The binder covered a largely nonpolar stretch of Delta(5)-3-ketosteroid isomerase from Sphingomonadales: the exposed side of a helix, flanked by a proline-containing loop on one side and by strands and the C-terminal segment on the other. The binder was a 63-residue minibinder with two helices. All structures were modelled, and every effect on binding reported here came from a calculation, with no experiment behind it.

Target sequence: MPELPEMAKGQLAGQAGALPAEHIRDVFVRYTELFSDCDDDGVAALYAEDAVLRDPVTGPAVQGRQAIRDWYQMAFDAMDCPMDMRLEGAVRVAGNLAAAALVVRTHSNGQPLRVDTLDVMQFNDDGLIAAMDAYFGPSNYHMD

Starting binder sequence: MRYRFRFAEDEDIEDLLEVIAYFYRRMERFVRRKEAGGGPVSDVPLEFLEWFAELIEELRRRQ

In the starting model, the binder's first helix ran from target Y141 and M143, past S108 and L113, to A78, D77 and M74. Its second helix lay against target P56, P60, V62 and W71. Each variant was made from the best design so far, called the incumbent, and compared with it.

## Variant 1: F23→S

With F23→S, the binder was predicted to grip the target far worse. F23, in the first helix, had packed against target A78 and L113. The variant could not be placed on the target with confidence, so its contacts were unknown. A small polar side chain may have suited this nonpolar spot poorly, and serine also favors helices only weakly. The starting design remained the incumbent.

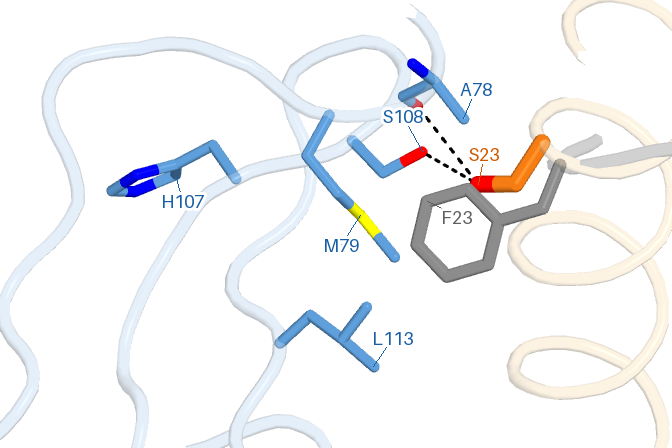
F23→S near target A78, M79, H107, S108 and L113, with the old side chain in gray, the new one in orange and target residues in blue. These views use one predicted model apiece and draw its polar contacts as dashes; the text goes by what most predictions agree on, which may be fewer bonds.

## Variant 2: F52→M

The F52→M change seemed to help predicted binding. Neither side chain at this position in the second helix kept up contact with the target. Elsewhere, binder F23 reached target M79 and binder M27 reached target A75, while binder E11 lost its hydrogen bond to the backbone of target S139. The flexible methionine may have let the helices settle differently, an indirect effect at most. This variant became the incumbent.

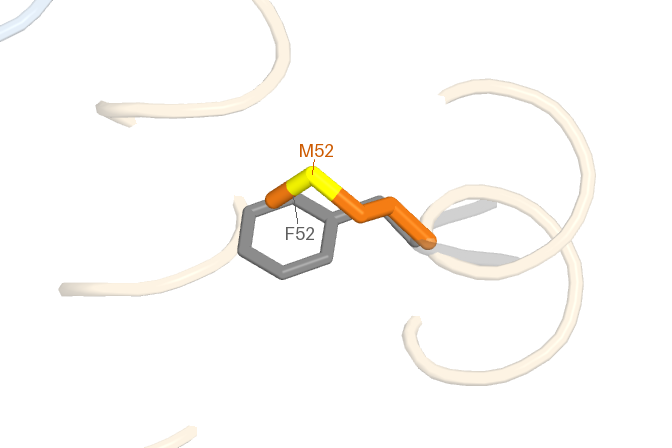
F52→M, with no target residue near enough to be drawn.

## Variant 3: S42→N

Set against the incumbent, the S42→N variant was expected to bind about the same. S42, in the loop between the binder's helices, had hydrogen-bonded to target D70, whereas asparagine found no lasting partner. The bond apparently contributed little, as is common where water can take the place of a polar contact. The change was not kept.

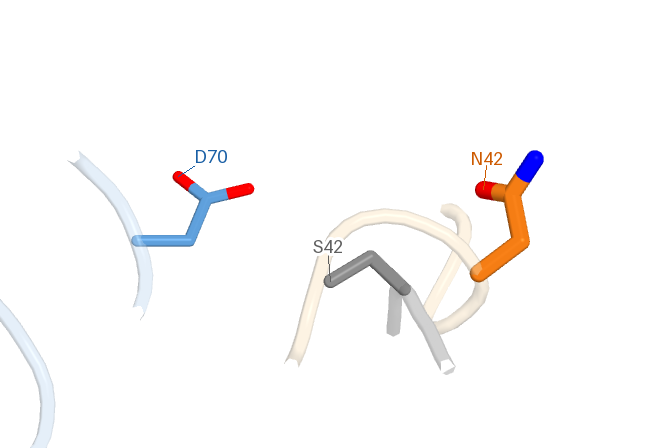
S42→N beside target D70.

## Variant 4: F30→Y

When F30→Y was introduced, the prediction was for steady binding. F30, in the first helix, had rested on target Q73, M74 and D77. Tyrosine preserved that packing and added a hydrogen bond to Q73. The site accommodated the hydroxyl, but the new bond may only have repaid the cost of taking it out of water. The incumbent kept F30.

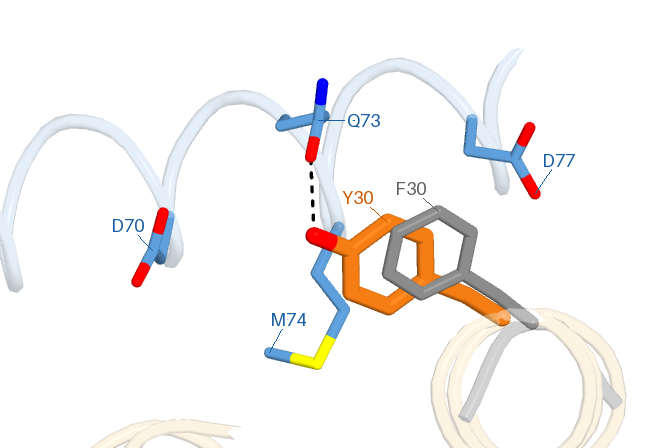
F30→Y among target D70, Q73, M74 and D77.

## Variant 5: E11→I and F23→M

In this binder, E11→I with F23→M reduced predicted binding. At loop position 11, the contact moved from target P138 to H142 and M143. M23 still touched target A78 and S108, but lacked the phenylalanine's reach to M79 and L113.

The binder's N-terminal region also rearranged: F5 met target P138, R6 formed a backbone hydrogen bond with target S139, and L16 traded target P138 for M143. Binder V19 lost target Y141, and binder R26 lost its bond to the backbone of target A78. Either change could have caused the decline, and both were dropped.

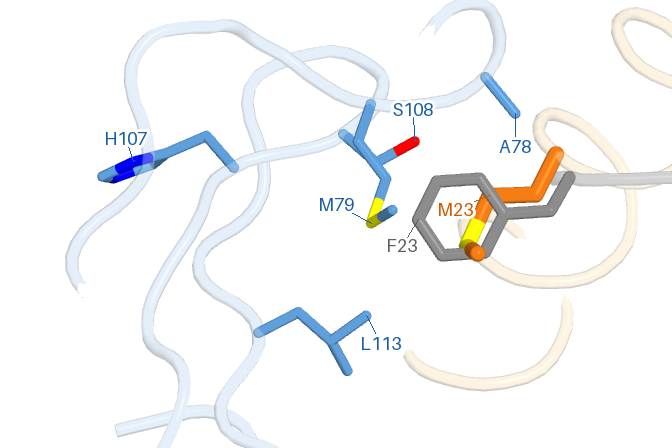
F23→M near target A78, M79, H107, S108 and L113.

## Variant 6: R26→N and S42→Y

Introducing R26→N and S42→Y sharply decreased the binder's predicted affinity. R26, in the first helix, had packed on target A78 and hydrogen-bonded to its backbone, while binder S42 had bonded to target D70. The modelling gave no reliable arrangement for the new complex. Arginine is well suited to reaching backbone carbonyls at the end of a target helix, and the shorter asparagine may have fallen short, although this pair could not separate that effect from the tyrosine's. The incumbent stood.

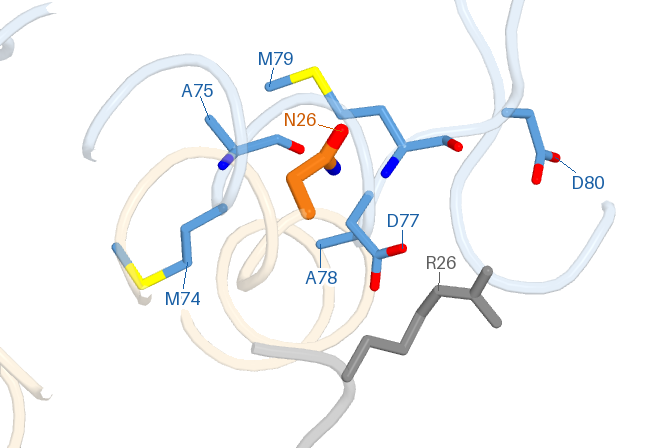
R26→N, with the variant laid onto the earlier design's pose, near target M74, A75, D77, A78, M79 and D80.

## Variant 7: D15→M and P45→V

With D15→M and P45→V, the modelled binder gripped the target better. D15, in the first helix, had touched target M143, and methionine extended that contact to Y141. In the second helix, P45 had touched target M74, and valine added D70. Replacing a carboxylate with a nonpolar chain plausibly suited the aromatic and methionine surface, while removing proline may have altered the start of the second helix. The gain belonged to the pair, and both changes entered the incumbent.

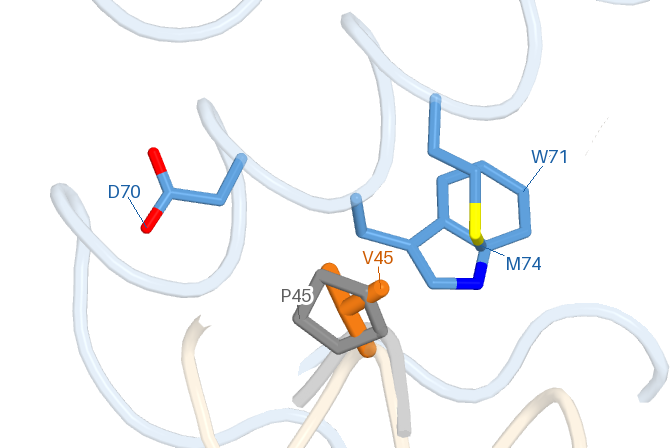
P45→V beside target D70, W71 and M74.

## Variant 8: V44→S and F48→W

The V44→S and F48→W changes, both in the second helix, seemed to strengthen computed binding. V44 had packed on target V62 and A67. Serine retained V62 and hydrogen-bonded to the backbone of target Q63. Tryptophan kept the contacts of F48 with target P60, W71 and M74, spread onto D55 and V62, and hydrogen-bonded to the backbone of D55. Binder V31 also reached target M74, and binder V45 reached target A67.

An indole offers both a broad nonpolar face and a hydrogen-bond donor, which appeared to match this part of the target. Neither change was tested alone, and the two were carried forward together.

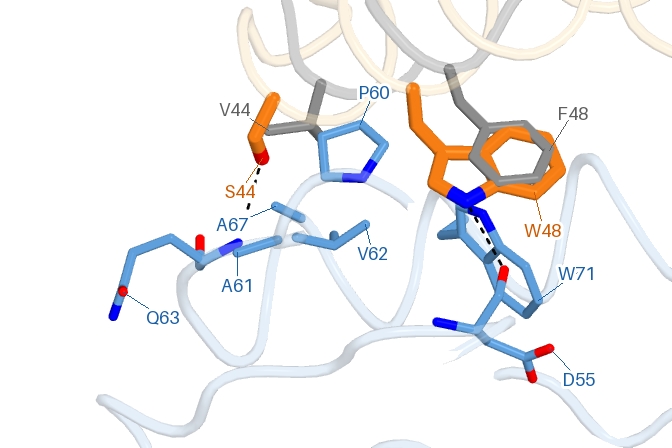
F48→W and V44→S against target D55, P60, A61, V62, Q63, A67 and W71.

## Variant 9: L16→F

The L16→F variant and the incumbent were predicted to bind about equally. Leucine and phenylalanine at this first-helix position both packed on target P138 and Y141. The larger ring found no new partner, suggesting that leucine already covered the available surface. L16 was retained.

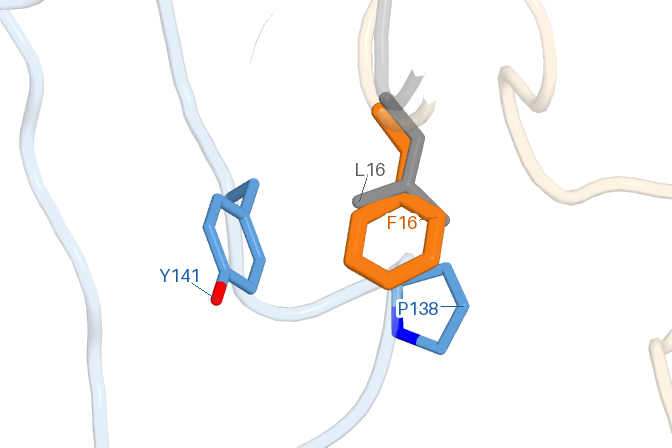
L16→F beside target P138 and Y141.

## Variant 10: V19→I

Introducing V19→I left modelled binding steady. V19, in the first helix, had sat among target S108, L113, Y141 and M143. Isoleucine lost S108 but held the rest. The site seemed to accept either branched nonpolar side chain without rewarding the extra carbon, and the incumbent was unchanged.

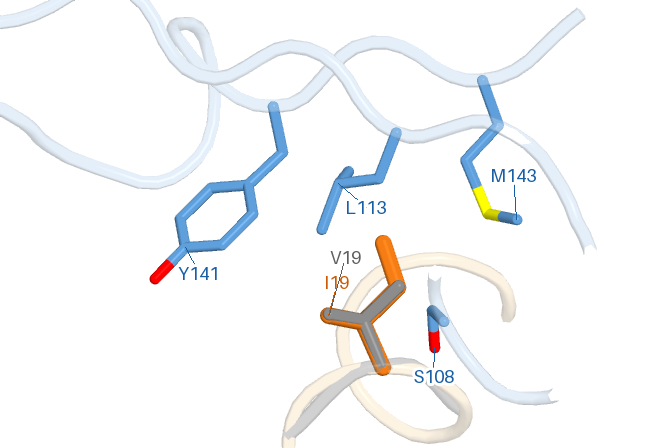
V19→I among target S108, L113, Y141 and M143.

## Variant 11: E11→A and F23→A

In this binder, E11→A with F23→A did not appreciably alter predicted binding. A11 no longer held target P138, and A23 only grazed target A78, giving up M79, S108 and L113. Binder I20 lost target Y141 and binder V31 lost target M74, while binder R26 gained a hydrogen bond to the backbone of target D77.

The contacts did not explain how so much packing could be lost at so little cost. The ring at position 23 was evidently dispensable in this setting, so the earlier result with serine may have reflected polarity or helix preference more than size. Neither alanine was kept.

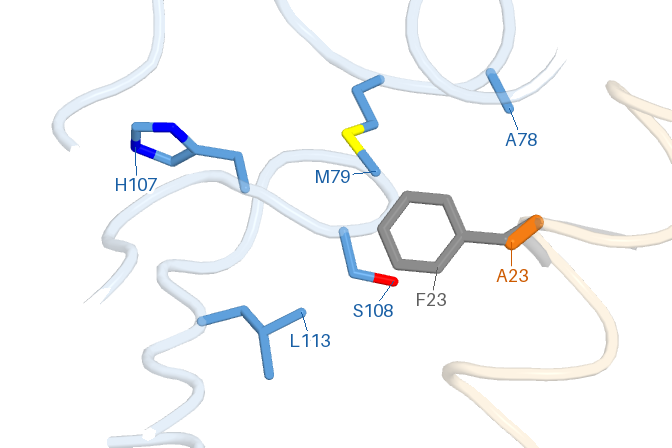
F23→A near target A78, M79, H107, S108 and L113.

## Variant 12: R33→K

Introducing R33→K left the binder's expected affinity essentially unchanged. R33, late in the first helix, had formed a salt bridge with target D77. Lysine kept the positive charge but made no persistent contact with the target, which suggested that the bridge was worth little. The incumbent kept R33.

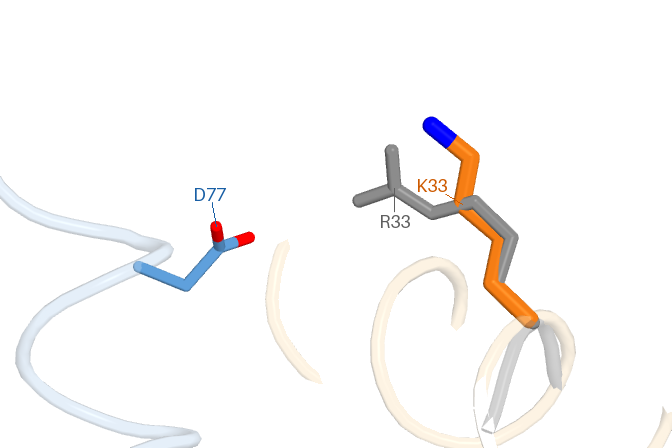
R33→K beside target D77.

## Variant 13: F23→V and M27→L

With F23→V and M27→L, the binder was computed to grip the target worse. V23 merely brushed target A78, and L27, a helical turn further on, kept target M74 and A78 but lost A75. Binder V19 and Y22 both lost target S108, and binder I20 lost target Y141.

Since alanine had been tolerated at position 23, a missing ring was an incomplete explanation. Valine's poorer fit in helices, the shorter reach of leucine, or both may have contributed. The pair was discarded.

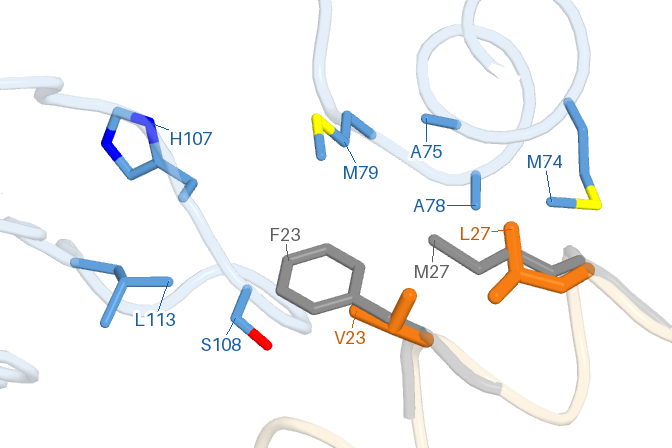
M27→L and F23→V near target M74, A75, A78, M79, H107, S108 and L113.

## Variant 14: Y22→F and S42→Y

The Y22→F and S42→Y changes seemed to do little to predicted binding. F22, in the first helix, packed on target S108 and N109 as tyrosine had, so the hydroxyl appeared unnecessary. S42 had touched target A67 in this incumbent, and Y42 added Q66 and D70. The salt bridge between binder R33 and target D77 disappeared. Tolerance of Y42 here pointed toward R26→N as the likelier problem in variant 6, although the surrounding sequence differed. The incumbent stayed in place.

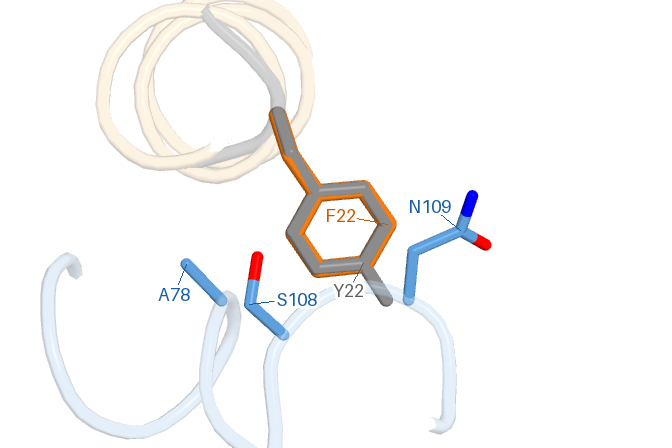
Y22→F near target A78, S108 and N109.

## Variant 15: Y22→K and F30→E

Compared with the incumbent, the variant carrying Y22→K and F30→E was predicted to bind far more weakly. K22 exchanged packing on target S108 and N109 for a hydrogen bond to N109. E30 still touched target M74 and D77, but lost Q73 and placed its negative charge close to that of D77. Binder V19 came away from target S108, L113 and M143, although binder F23 gained target A75 and binder W51 gained target T58.

Charge repulsion and the loss of both aromatic faces were plausible causes, but their shares could not be separated. Neither change was adopted.

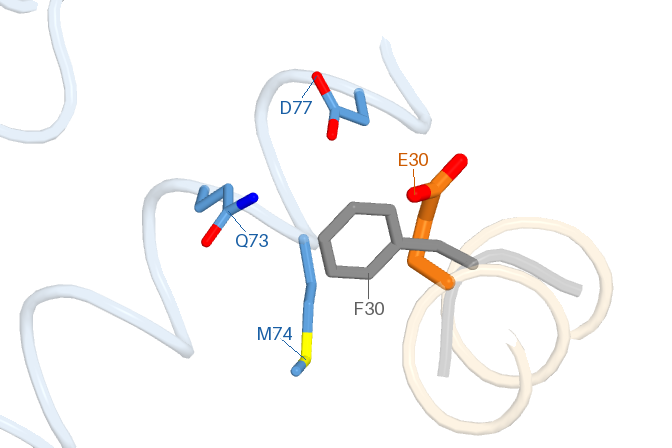
F30→E beside target Q73, M74 and D77.

## Variant 16: M15→V and I20→E

When M15→V and I20→E were introduced into the first helix, computed binding held steady. V15 touched target Y141 and M143, just as methionine had. E20 kept the isoleucine's packing on Y141 and added a hydrogen bond to it. A smaller nonpolar residue thus seemed adequate at position 15, and a charge seemed acceptable at position 20, where it had a polar partner. The incumbent kept M15 and I20.

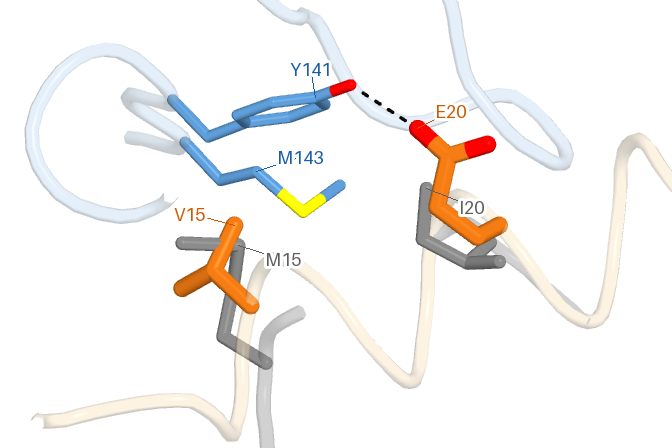
M15→V and I20→E beside target Y141 and M143.

## Variant 17: E11→Y and I20→V

In this binder, E11→Y with I20→V made no clear difference to predicted binding. Y11 kept target P138 and added S139, while the shorter V20 barely reached target Y141. Binder F7 lost target P138, and binder R33 lost its bridge to target D77. Small gains and losses may have cancelled, or these contacts may simply have mattered little. The changes were not carried forward.

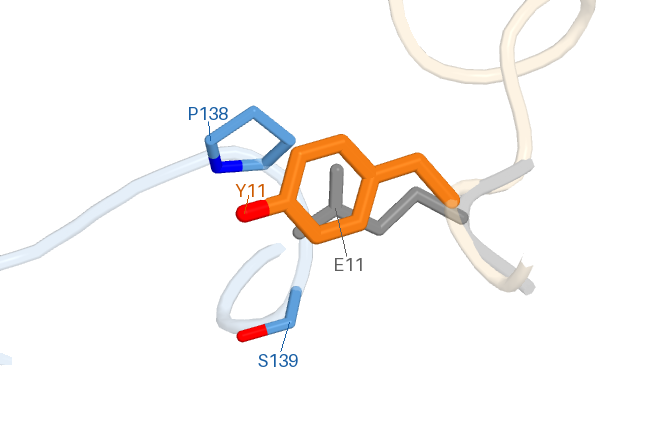
E11→Y beside target P138 and S139.

## The resulting design

The best design overall was variant 8, which combined D15→M, V44→S, P45→V, F48→W and F52→M. It was predicted to bind far better than the starting design, and its interface was modelled with confidence.

Final binder sequence: MRYRFRFAEDEDIEMLLEVIAYFYRRMERFVRRKEAGGGPVSDSVLEWLEWMAELIEELRRRQ

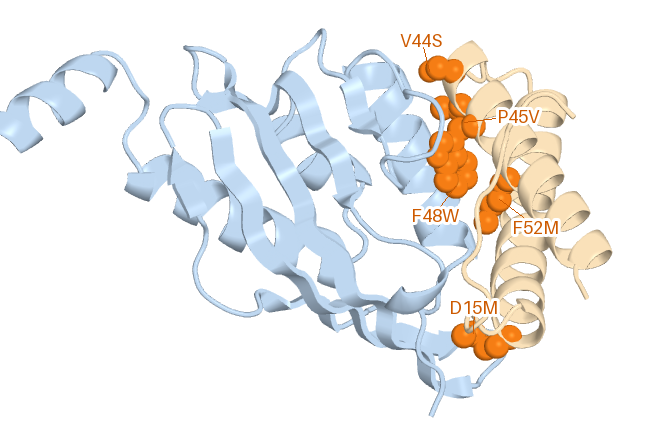
The whole final complex, with the target in pale blue, the binder in pale orange and the side chains that differ from the start as orange spheres.

## What the target wanted

The predictions favored broad nonpolar packing, supported by hydrogen bonds to the target's backbone. Target M74 was central, contacted by binder M27, F30, V31, V45, W48 and L49. On the second helix, the favored combination was a large aromatic donor at position 48, bonding to the backbone of target D55, and a small polar residue at position 44, bonding to that of target Q63. Binder W51 covered target P56 and P60 but was never varied. Behind the interface, methionine was preferred to phenylalanine at binder position 52.

On the first helix, the models favored nonpolar side chains at positions 15, 16 and 19, over target L113, P138, Y141 and M143, with some freedom in size. The evidence for M15 over aspartate came jointly with V45. Aromatic residues suited binder positions 22 and 30, and R26 and M27 appeared worth keeping beside target A78, although the losses at those positions all came from paired changes. Phenylalanine was the safest choice at position 23, with alanine tolerated in one pair.

The predictions argued most strongly against serine at binder position 23, against R26→N together with S42→Y, and against charging positions 22 and 30 together, which put an acid next to target D77. Binder positions 11, 20, 33 and 42 each accepted substitutions, and adding or removing hydrogen bonds and salt bridges to target side chains there did little for predicted binding.